Researcher: A methionine leads into a run of three glycines on the target, an Appr-1-p processing enzyme family protein from Coprothermobacter. The binder is a nanobody, numbered sequentially.

Target: MKVFLFKGDLTTLDVDAVVNAANGIGPMGGGVAYAIKKVGGHEIEQEAIKRCQEEGPFKPGQVYVTTGGSRWKYVIHAVTMMYPAEPADYDSAGEALAKAIKKAVDLGVTSVAVPALGMGVGGLEPRALAQVYANVFKRLKDEPLNIVVSAFDKTFLMELISALD

Starting binder: QVQLQESGGGLVEAGGSLRLSCLGSGLFSDLYWVGWFRQAPGKEREFVASIFKEEGYTNYADSVKGRFTISRDNAKNTVYLQMSSLKPEDTAVYYCAGERDGGGPVWGQGTQVTVSS

Modelled complex:
């Protein structure tokens, strides 16, 4: 597994799939979810809502897959909160990241972009989340996948570089 | 700008019914999703029910399924929470919240519901 870091907007990356920082009921109205919907199209959200109605609500740490719309092969929805505006937690963010990586491999994609799951509205701190990410990447180091970690927060990216040493 | 105002709270006996209203002003039609949350003293805020702007999609917390019904009247810019078979554990401040594309959540001020045993 190769890990790349990018300071910027995840939706600008040329990757096979993107990971969404999702709630468990489907709406994509804020944060990285809104950016994904705006670039990839409304059908991503329509499928997410339908999937959550049929199989959900999804719990923090779970993942599900939708169309990638016009931009990607897939969107992998990594659930960090069941309902909008709930706080995230580190264990669920780590579990969701790990399941998203495994799901990307199972889908046969070779490149995936991931955001800083649970930061922003979710309230997780950059330094602690960077350790969670590093631990997941070390456990899954042999997976046949290129991962681009995309964030605007410099502290998160710098701590992740340091922790991957 | 959108603003939400809850009403219809009050004191009710166990087994009784109450209807809460969430009135929206401003760009209420921009809310693709409206939900009800509640917070009892000393507890974290918890989800109760939600309704999408699109036809018929609703979600309920397990604790209220079969007792509470959420509905939306777009002509009146109002979302309702019909509560029946009320229990003392339903006592809380009830908040409505909505979400619009590109914005964060919008919250109302809350309305107190007290269920006496």
């Amino acid at each position: 597994m190769k890990v790349f870091l990018f300071k910027g907007d995840l939706t600008t990356l040329d990757v096979d799939a993107v990971v969404n920082a999702a709630n468990g009921i489907g709406p994509m109205g804020g944060g990285v979810a809104y950016a994904i919907k705006k670039v990839g199209g409304h059908e991503i959200e329509q499928e997410a809502i339908k999937r959550c109605q049929e199989e959900g609500p999804f719990k923090p740490g779970q993942v599900y897959v939708t169309t990638g719309g016009s931009r990607w092969k897939y969107v992998i929805h990594a659930v960090t909160m069941m309902y909008p505006a709930e706080p995230a937690d580190y264990d669920s963010a780590g579990e969701a990241l790990a399941k998203a990586i495994k799901k990307a491999v199972d889908l046969g994609v070779t490149s995936v972009a991931v955001p800083a799951l649970g930061m922003g509205v979710g309230g997780l701190e950059p330094r602690a989340l960077a350790q969670v990410y590093a631990n997941v990447f070390k456990r899954l180091k042999d997976e046949p996948l290129n991962i681009v970690v995309s964030a605007f927060d410099k502290t998160f990216l710098m701590e992740l570089i340091s922790a991957l040493d | 700008q959108v603003q939400l105002q809850e009403s219809g709270g009050g004191l009710v006996e166990a087994g009784g019914s109450l209807r809460l209203s969430c009135l929206g002003s401003g760009l209420f039609s921009d809310l693709y999703w409206v939900g009800w949350f509640r917070q009892a003293p000393g507890k974290e805020r918890e989800f109760v029910a939600s309704i999408f702007k699109e036809e018929g999609y609703t979600n309920y917390a397990d604790s209220v399924k079969g007792r509470f019904t959420i509905s939306r009247d777009n002509a009146k810019n109002t979302v309702y929470l019909q509560m029946s078979s009320l229990k003392p554990e339903d006592t809380a401040v009830y908040y409505c919240a909505g979400e619009r594309d590109g914005g964060g959540p919008v919250w109302g001020q809350g309305t107190q519901v007290t269920v006496s045993s």

Modeller: Every structure and binding effect here is computed, with nothing measured. The starting binder has no reliably predicted placement.

Researcher: Suppose we change binder tyrosine 57 to phenylalanine, in CDR2. What happens to binding?

Modeller: Probably little change. Without the hydroxyl, the ring lies against target Ile49 and Gln53, but that brings no clear predicted benefit. We keep the starting design as the parent sequence.

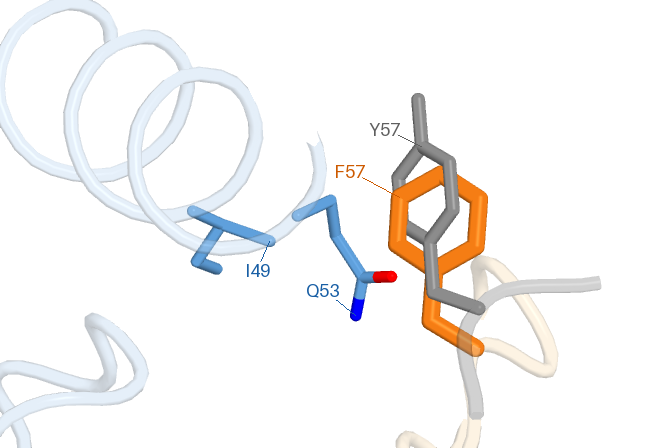
Tyrosine 57 to phenylalanine near target Ile49 and Gln53, with old side chains gray, new ones orange and target residues blue. Only one of the repeated predictions is pictured each time, with dashes for its possible hydrogen bonds; only those that persist from model to model count as bonds in the text.

Researcher: Does tyrosine 32 to arginine, in CDR1, push affinity up or down?

Modeller: Sharply up, in the prediction. The binder now has a defined placement, with Arg32 forming a salt bridge to target Glu45. That pairing plausibly anchors it, despite the positive charge of target Lys37 nearby. This becomes the parent sequence.

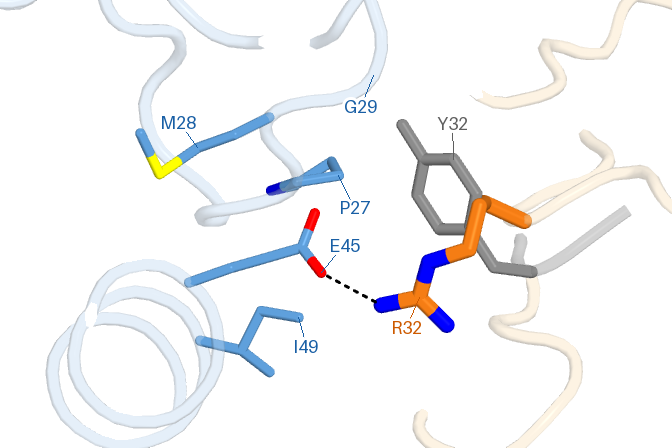
Tyrosine 32 to arginine, with target Pro27, Met28, Gly29, Glu45 and Ile49.

Researcher: Would it bind better or worse after phenylalanine 52 to asparagine, in CDR2?

Modeller: Neither, it should be similar. Phe52 rests against target Ile25, Pro27 and Ile49, while Asn52 only grazes the last two. Binder Glu55 gains contact with Ile49, perhaps compensating. The large ring seems dispensable, but the parent sequence stands.

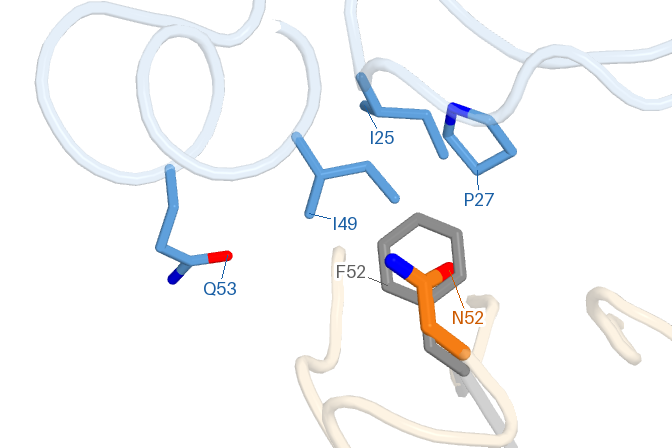
Phenylalanine 52 to asparagine, with target Ile25, Pro27, Ile49 and Gln53.

Researcher: With asparagine 59 to tyrosine, also in CDR2, is binding tightened or loosened?

Modeller: Tightened, by the look of the model. Asn59 reaches only target Ile25. Tyrosine adds Pro57, Tyr83 and a hydrogen bond to the Gln53 backbone, and binder Glu55 meets target Ile49. A ring probably suits this largely nonpolar patch. Tyr59 is carried forward.

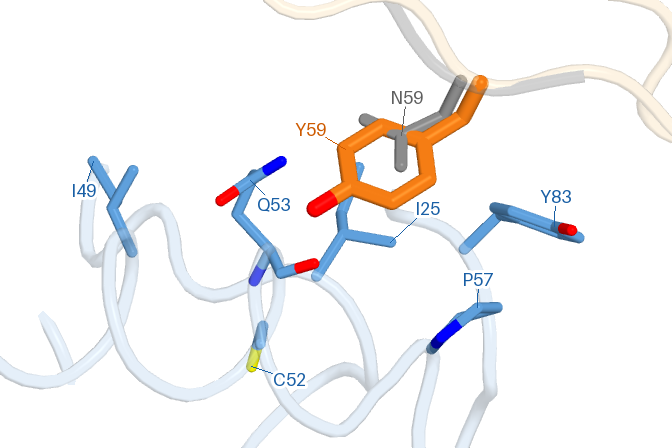
Asparagine 59 to tyrosine, with target Ile25, Gln53, Pro57 and Tyr83.

Researcher: Suppose the next round takes glutamate 99 to histidine, in CDR3?

Modeller: Binding would probably weaken. Glu99 lies against target Gly29, whereas histidine finds no lasting partner. Binder Trp33 shifts from target Pro27 to Ile25, and binder Pro105 and Trp107 lose target Ala85, suggesting a wider disturbance. We keep Glu99.

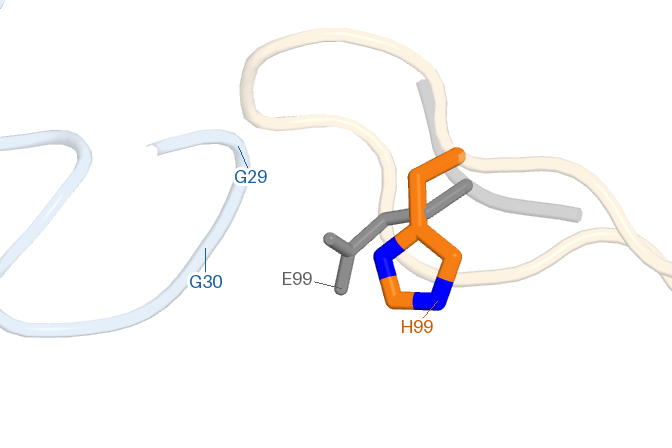
Glutamate 99 to histidine, with target Gly29 and Gly30.

Researcher: Which way does affinity move with phenylalanine 52 to valine plus glutamate 55 to serine?

Modeller: Up, as computed. Val52 keeps target Pro27 and Ile49 but gives up Ile25. Ser55 only brushes Ile49, where glutamate made fuller contact, and Gln53. Binder Tyr57 also leaves Ile49. However, binder Trp33 gains target Ala85, and binder Glu54 hydrogen-bonds to target His42, though it nears the similarly charged Glu45. Smaller side chains may let CDR2 settle better. Neither replacement can be credited alone, and both join the parent sequence.

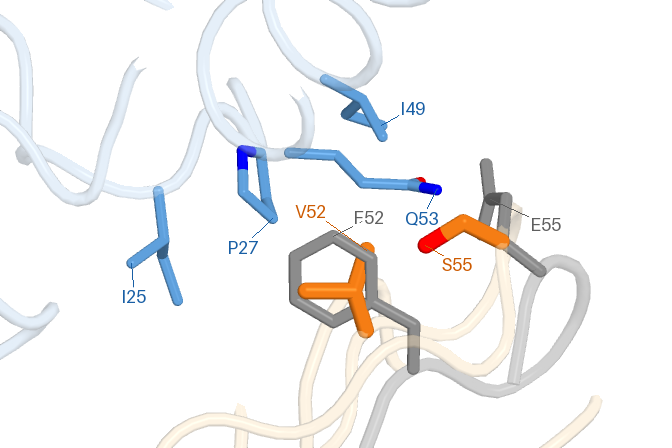
Phenylalanine 52 to valine and glutamate 55 to serine, with target Ile25, Pro27, Ile49 and Gln53.

Researcher: Is binding better or worse after aspartate 101 to tyrosine, in CDR3?

Modeller: Much worse, the prediction says. Both residues contact target Tyr34, but only aspartate forms a salt bridge with target Lys37. That bridge apparently outweighs any repulsion from target Glu45, so Asp101 stays.

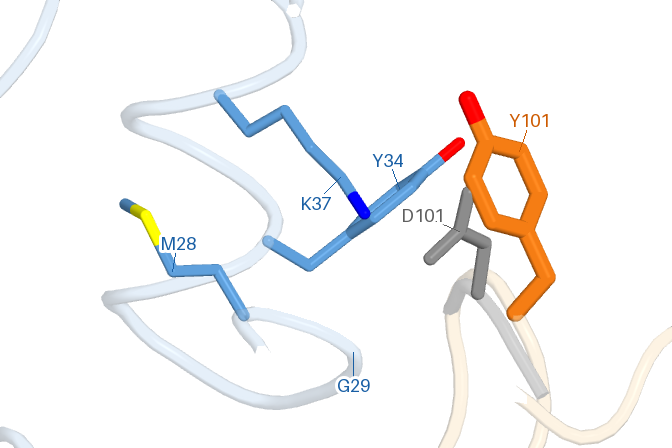
Aspartate 101 to tyrosine, with target Met28, Gly29, Tyr34 and Lys37.

Researcher: Does tyrosine 59 to glycine tighten or loosen it?

Modeller: It is predicted to loosen greatly. Glycine abandons target Ile25 and Pro57 and hardly reaches Tyr83. Binder Val52 picks up Ile25, but binder Glu54 loses its hydrogen bonds to target His42 and Gln46. The ring may steady the whole loop, and we retain it.

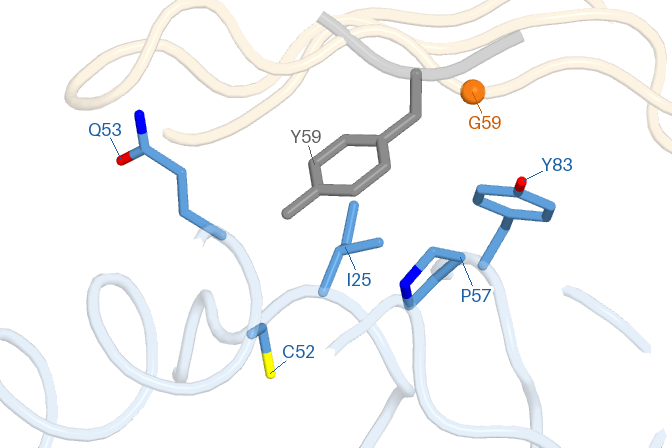
Tyrosine 59 to glycine, with target Ile25, Pro57 and Tyr83.

Researcher: What would happen with serine 50 to proline, in CDR2?

Modeller: Binding would likely weaken. Serine only skims target Ile25, while proline sits against both Ile25 and Tyr83, so the contacts don't explain the loss. Proline may strain the binder's backbone. Ser50 stays.

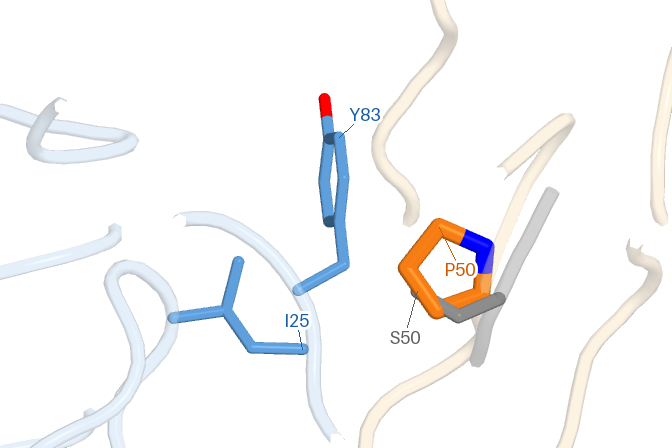
Serine 50 to proline, with target Ile25 and Tyr83.

Researcher: On the current parent sequence, does tyrosine 57 to phenylalanine raise or lower affinity?

Modeller: Neither, the prediction suggests. Either ring leans on target Gln53, so the hydroxyl seems unimportant, although binder Glu54 loses its hydrogen bond to target His42. We keep Tyr57.

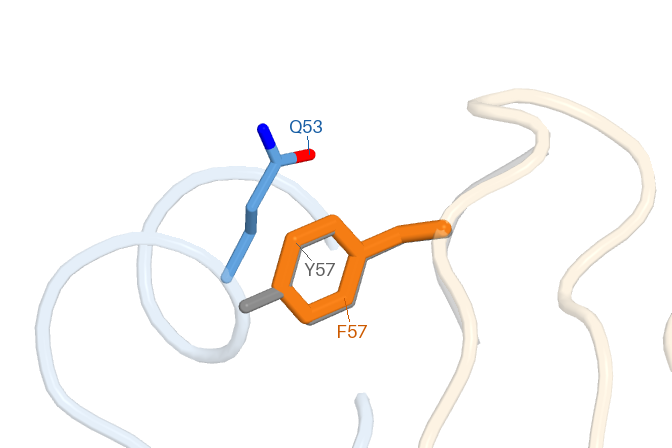
Tyrosine 57 to phenylalanine, with target Gln53.

Researcher: Better or worse after glycine 102 to glutamate, in CDR3?

Modeller: Worse, as modelled. The backbone hydrogen bond to target Gly29 survives, and glutamate adds contact with target Tyr34. Those contacts don't account for the drop, though the loop may need glycine's flexibility. The replacement is dropped.

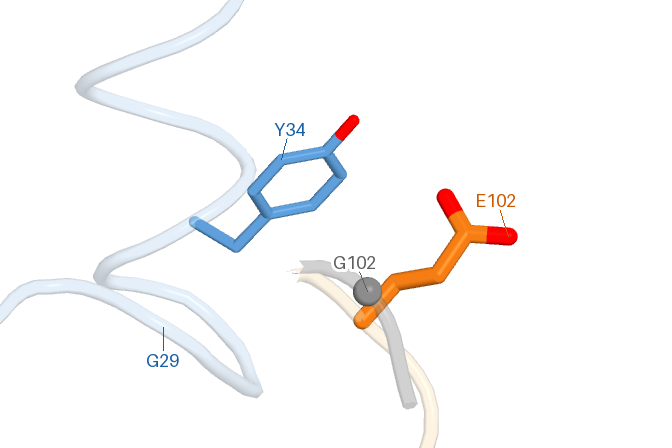
Glycine 102 to glutamate, with target Gly29 and Tyr34.

Researcher: With serine 50 to aspartate and proline 105 to glutamate, in CDR3, is binding tightened or loosened?

Modeller: Greatly loosened, by prediction, and the binder's placement becomes uncertain. In the parent sequence, Pro105 nestles against target Ala85 and Val121, and Ser50 is beside target Ile25. Charges probably suit these nonpolar surroundings poorly, but either replacement could be responsible. Neither is kept.

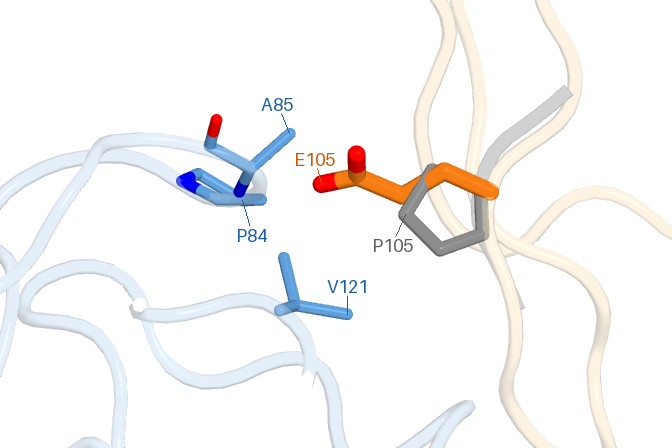
Proline 105 to glutamate, overlaid on the earlier pose, with target Pro84, Ala85 and Val121.

Researcher: Suppose we combine serine 50 to asparagine with glycine 102 to threonine?

Modeller: Binding would probably weaken severely. No dependable arrangement emerges, so Ser50's light touch on target Ile25 and Gly102's bond to target Gly29 have no clear counterparts. Both positions gain bulk, and their effects can't be separated. The parent sequence stands.

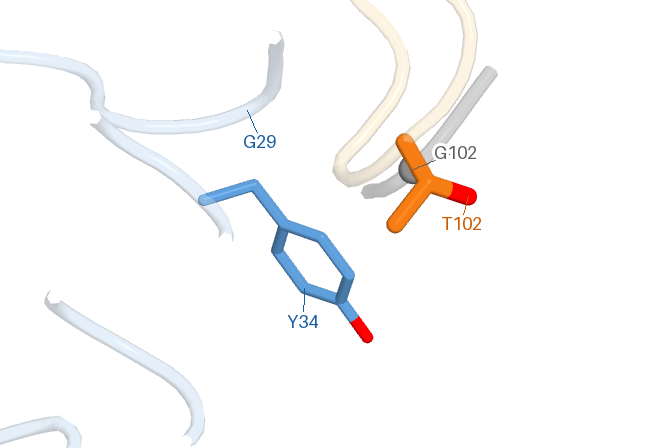
Glycine 102 to threonine, overlaid on the earlier pose, with target Gly29 and Tyr34.

Researcher: Does tyrosine 59 to glutamine send affinity up or down?

Modeller: Far down, as computed. Glutamine keeps target Ile25 and Pro57 and hydrogen-bonds to the Cys52 backbone, but loses Tyr83. Binder Tyr57 gains target Ile49, while binder Trp33, Val52 and Glu54 lose target Ala85, Pro27 and His42, respectively. A flexible polar chain seems a poor substitute for the ring, so Tyr59 stays.

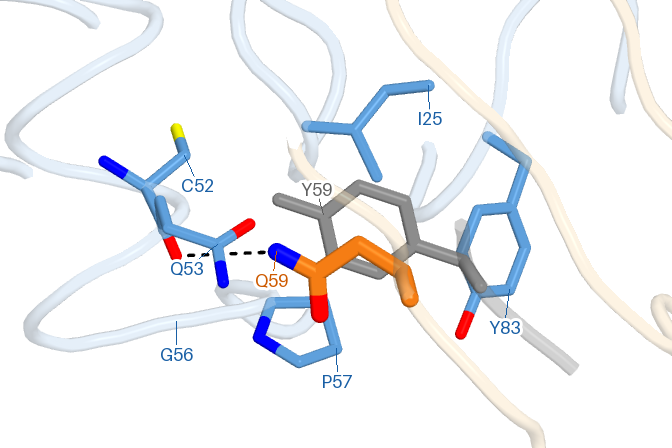
Tyrosine 59 to glutamine, with target Ile25, Cys52, Pro57 and Tyr83.

Researcher: Would it bind better or worse after glutamate 99 to glycine and aspartate 101 to threonine?

Modeller: Far worse, in the prediction, with no trustworthy placement. The pair removes the side chains that meet target Gly29, Tyr34 and Lys37. Losing the salt bridge may contribute, but this round can't apportion the effect. Both acids stay.

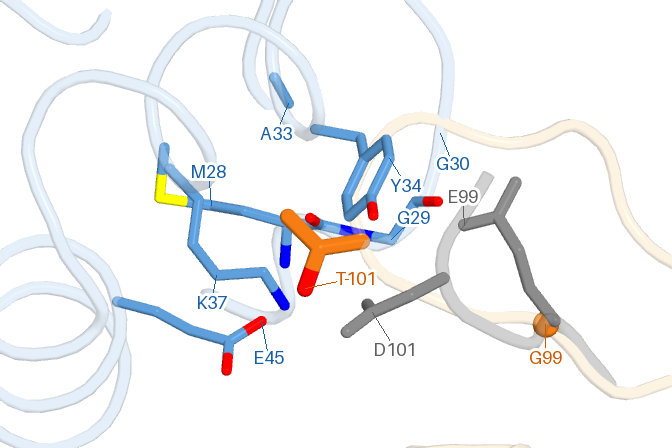
Glutamate 99 to glycine and aspartate 101 to threonine, overlaid on the earlier pose, with target Gly29, Tyr34, Lys37 and Glu45.

Researcher: And with glycine 102 to tyrosine, tighter or looser?

Modeller: Much looser, the model suggests, and the binder has no settled position. Gly102 comes close enough to bond backbone to backbone with target Gly29, and a bulky ring may obstruct that approach. We keep glycine.

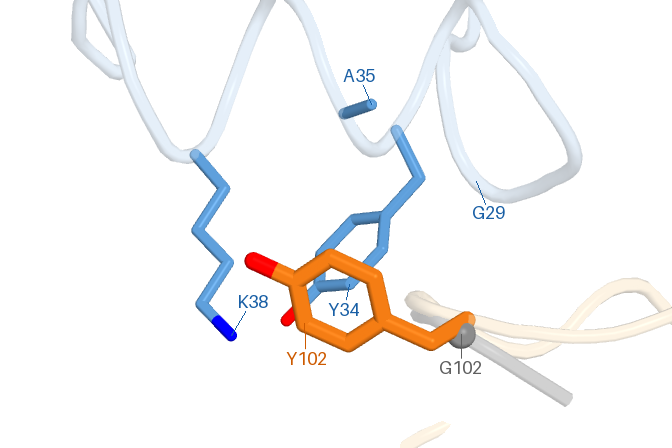
Glycine 102 to tyrosine, overlaid on the earlier pose, with target Gly29, Tyr34, Ala35 and Lys38.

Researcher: Suppose instead we take glycine 102 to methionine?

Modeller: Binding would likely fall steeply. The placement is again uncertain, and with it the bond to target Gly29. Charged, aromatic and flexible nonpolar side chains all fare worse here, which points to a need for glycine's small size or backbone freedom. Gly102 stays.

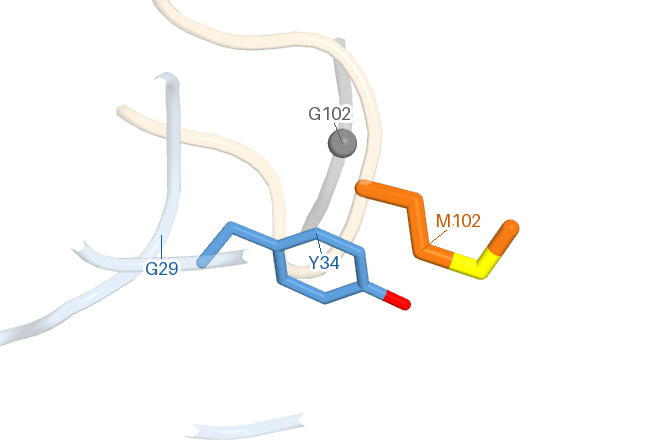
Glycine 102 to methionine, with target Gly29 and Tyr34.

Researcher: Does tryptophan 33 to tyrosine, in CDR1, with serine 55 to proline move affinity up or down?

Modeller: Sharply down, by prediction. Tyr33 keeps target Pro27 and Pro84 but trades Ala85 for Ile25. Pro55 still brushes target Ile49 but leaves Gln53. Binder Tyr57 gains Ile49 and binder Tyr59 hydrogen-bonds to Gln53, yet binder Glu54 loses its bonds to target His42 and Gln46 as it moves away from Glu45. The smaller ring, the stiffer loop or both could be the cause. Neither is kept.

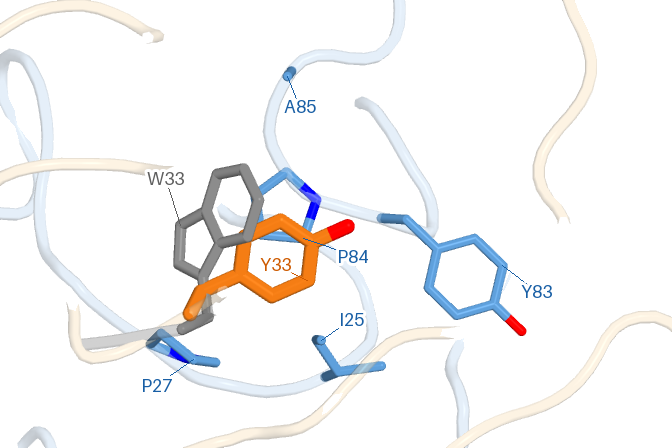
Tryptophan 33 to tyrosine, with target Ile25, Pro27, Tyr83, Pro84 and Ala85.

Researcher: Which design comes out best overall?

Modeller: The one carrying Arg32, Val52, Ser55 and Tyr59. It has a confidently modelled interface and is predicted to bind far better than the start.

Final binder: QVQLQESGGGLVEAGGSLRLSCLGSGLFSDLRWVGWFRQAPGKEREFVASIVKESGYTYYADSVKGRFTISRDNAKNTVYLQMSSLKPEDTAVYYCAGERDGGGPVWGQGTQVTVSS

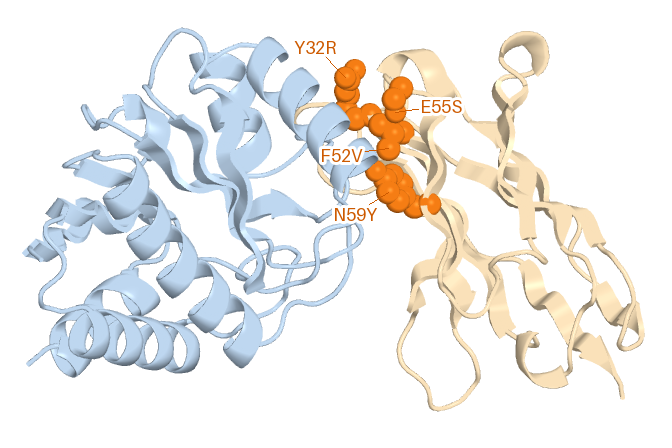
The final complex, with the target pale blue, the binder pale orange and side chains that differ from the start as orange spheres.

Researcher: What does this target want from a binder?

Modeller: The predictions favor complementary charges along its helices, with binder Arg32 facing target Glu45 and binder Asp101 facing target Lys37. Binder Glu54 adds hydrogen bonds to target His42 and Gln46.

On the target's loops, they favor rings and nonpolar contact. Binder Tyr59 spans target Ile25, Pro57 and Tyr83, and binder Trp33 covers target Pro27, Pro84 and Ala85. Binder Pro105 meets target Ala85 and Val121, while framework Phe47 and Trp107 meet target Tyr83 and Ala85, respectively. Beside target Gly29, they favor binder Glu99 and a glycine at 102.

Elsewhere on the binder, smaller residues are favored at 52 and 55 as a pair, and 57 accepts tyrosine or phenylalanine. The predictions argue against adding a side chain at 102, removing the ring at 59, giving up the acids at 99 and 101, or placing proline at 50, even where the replacement makes extra contact.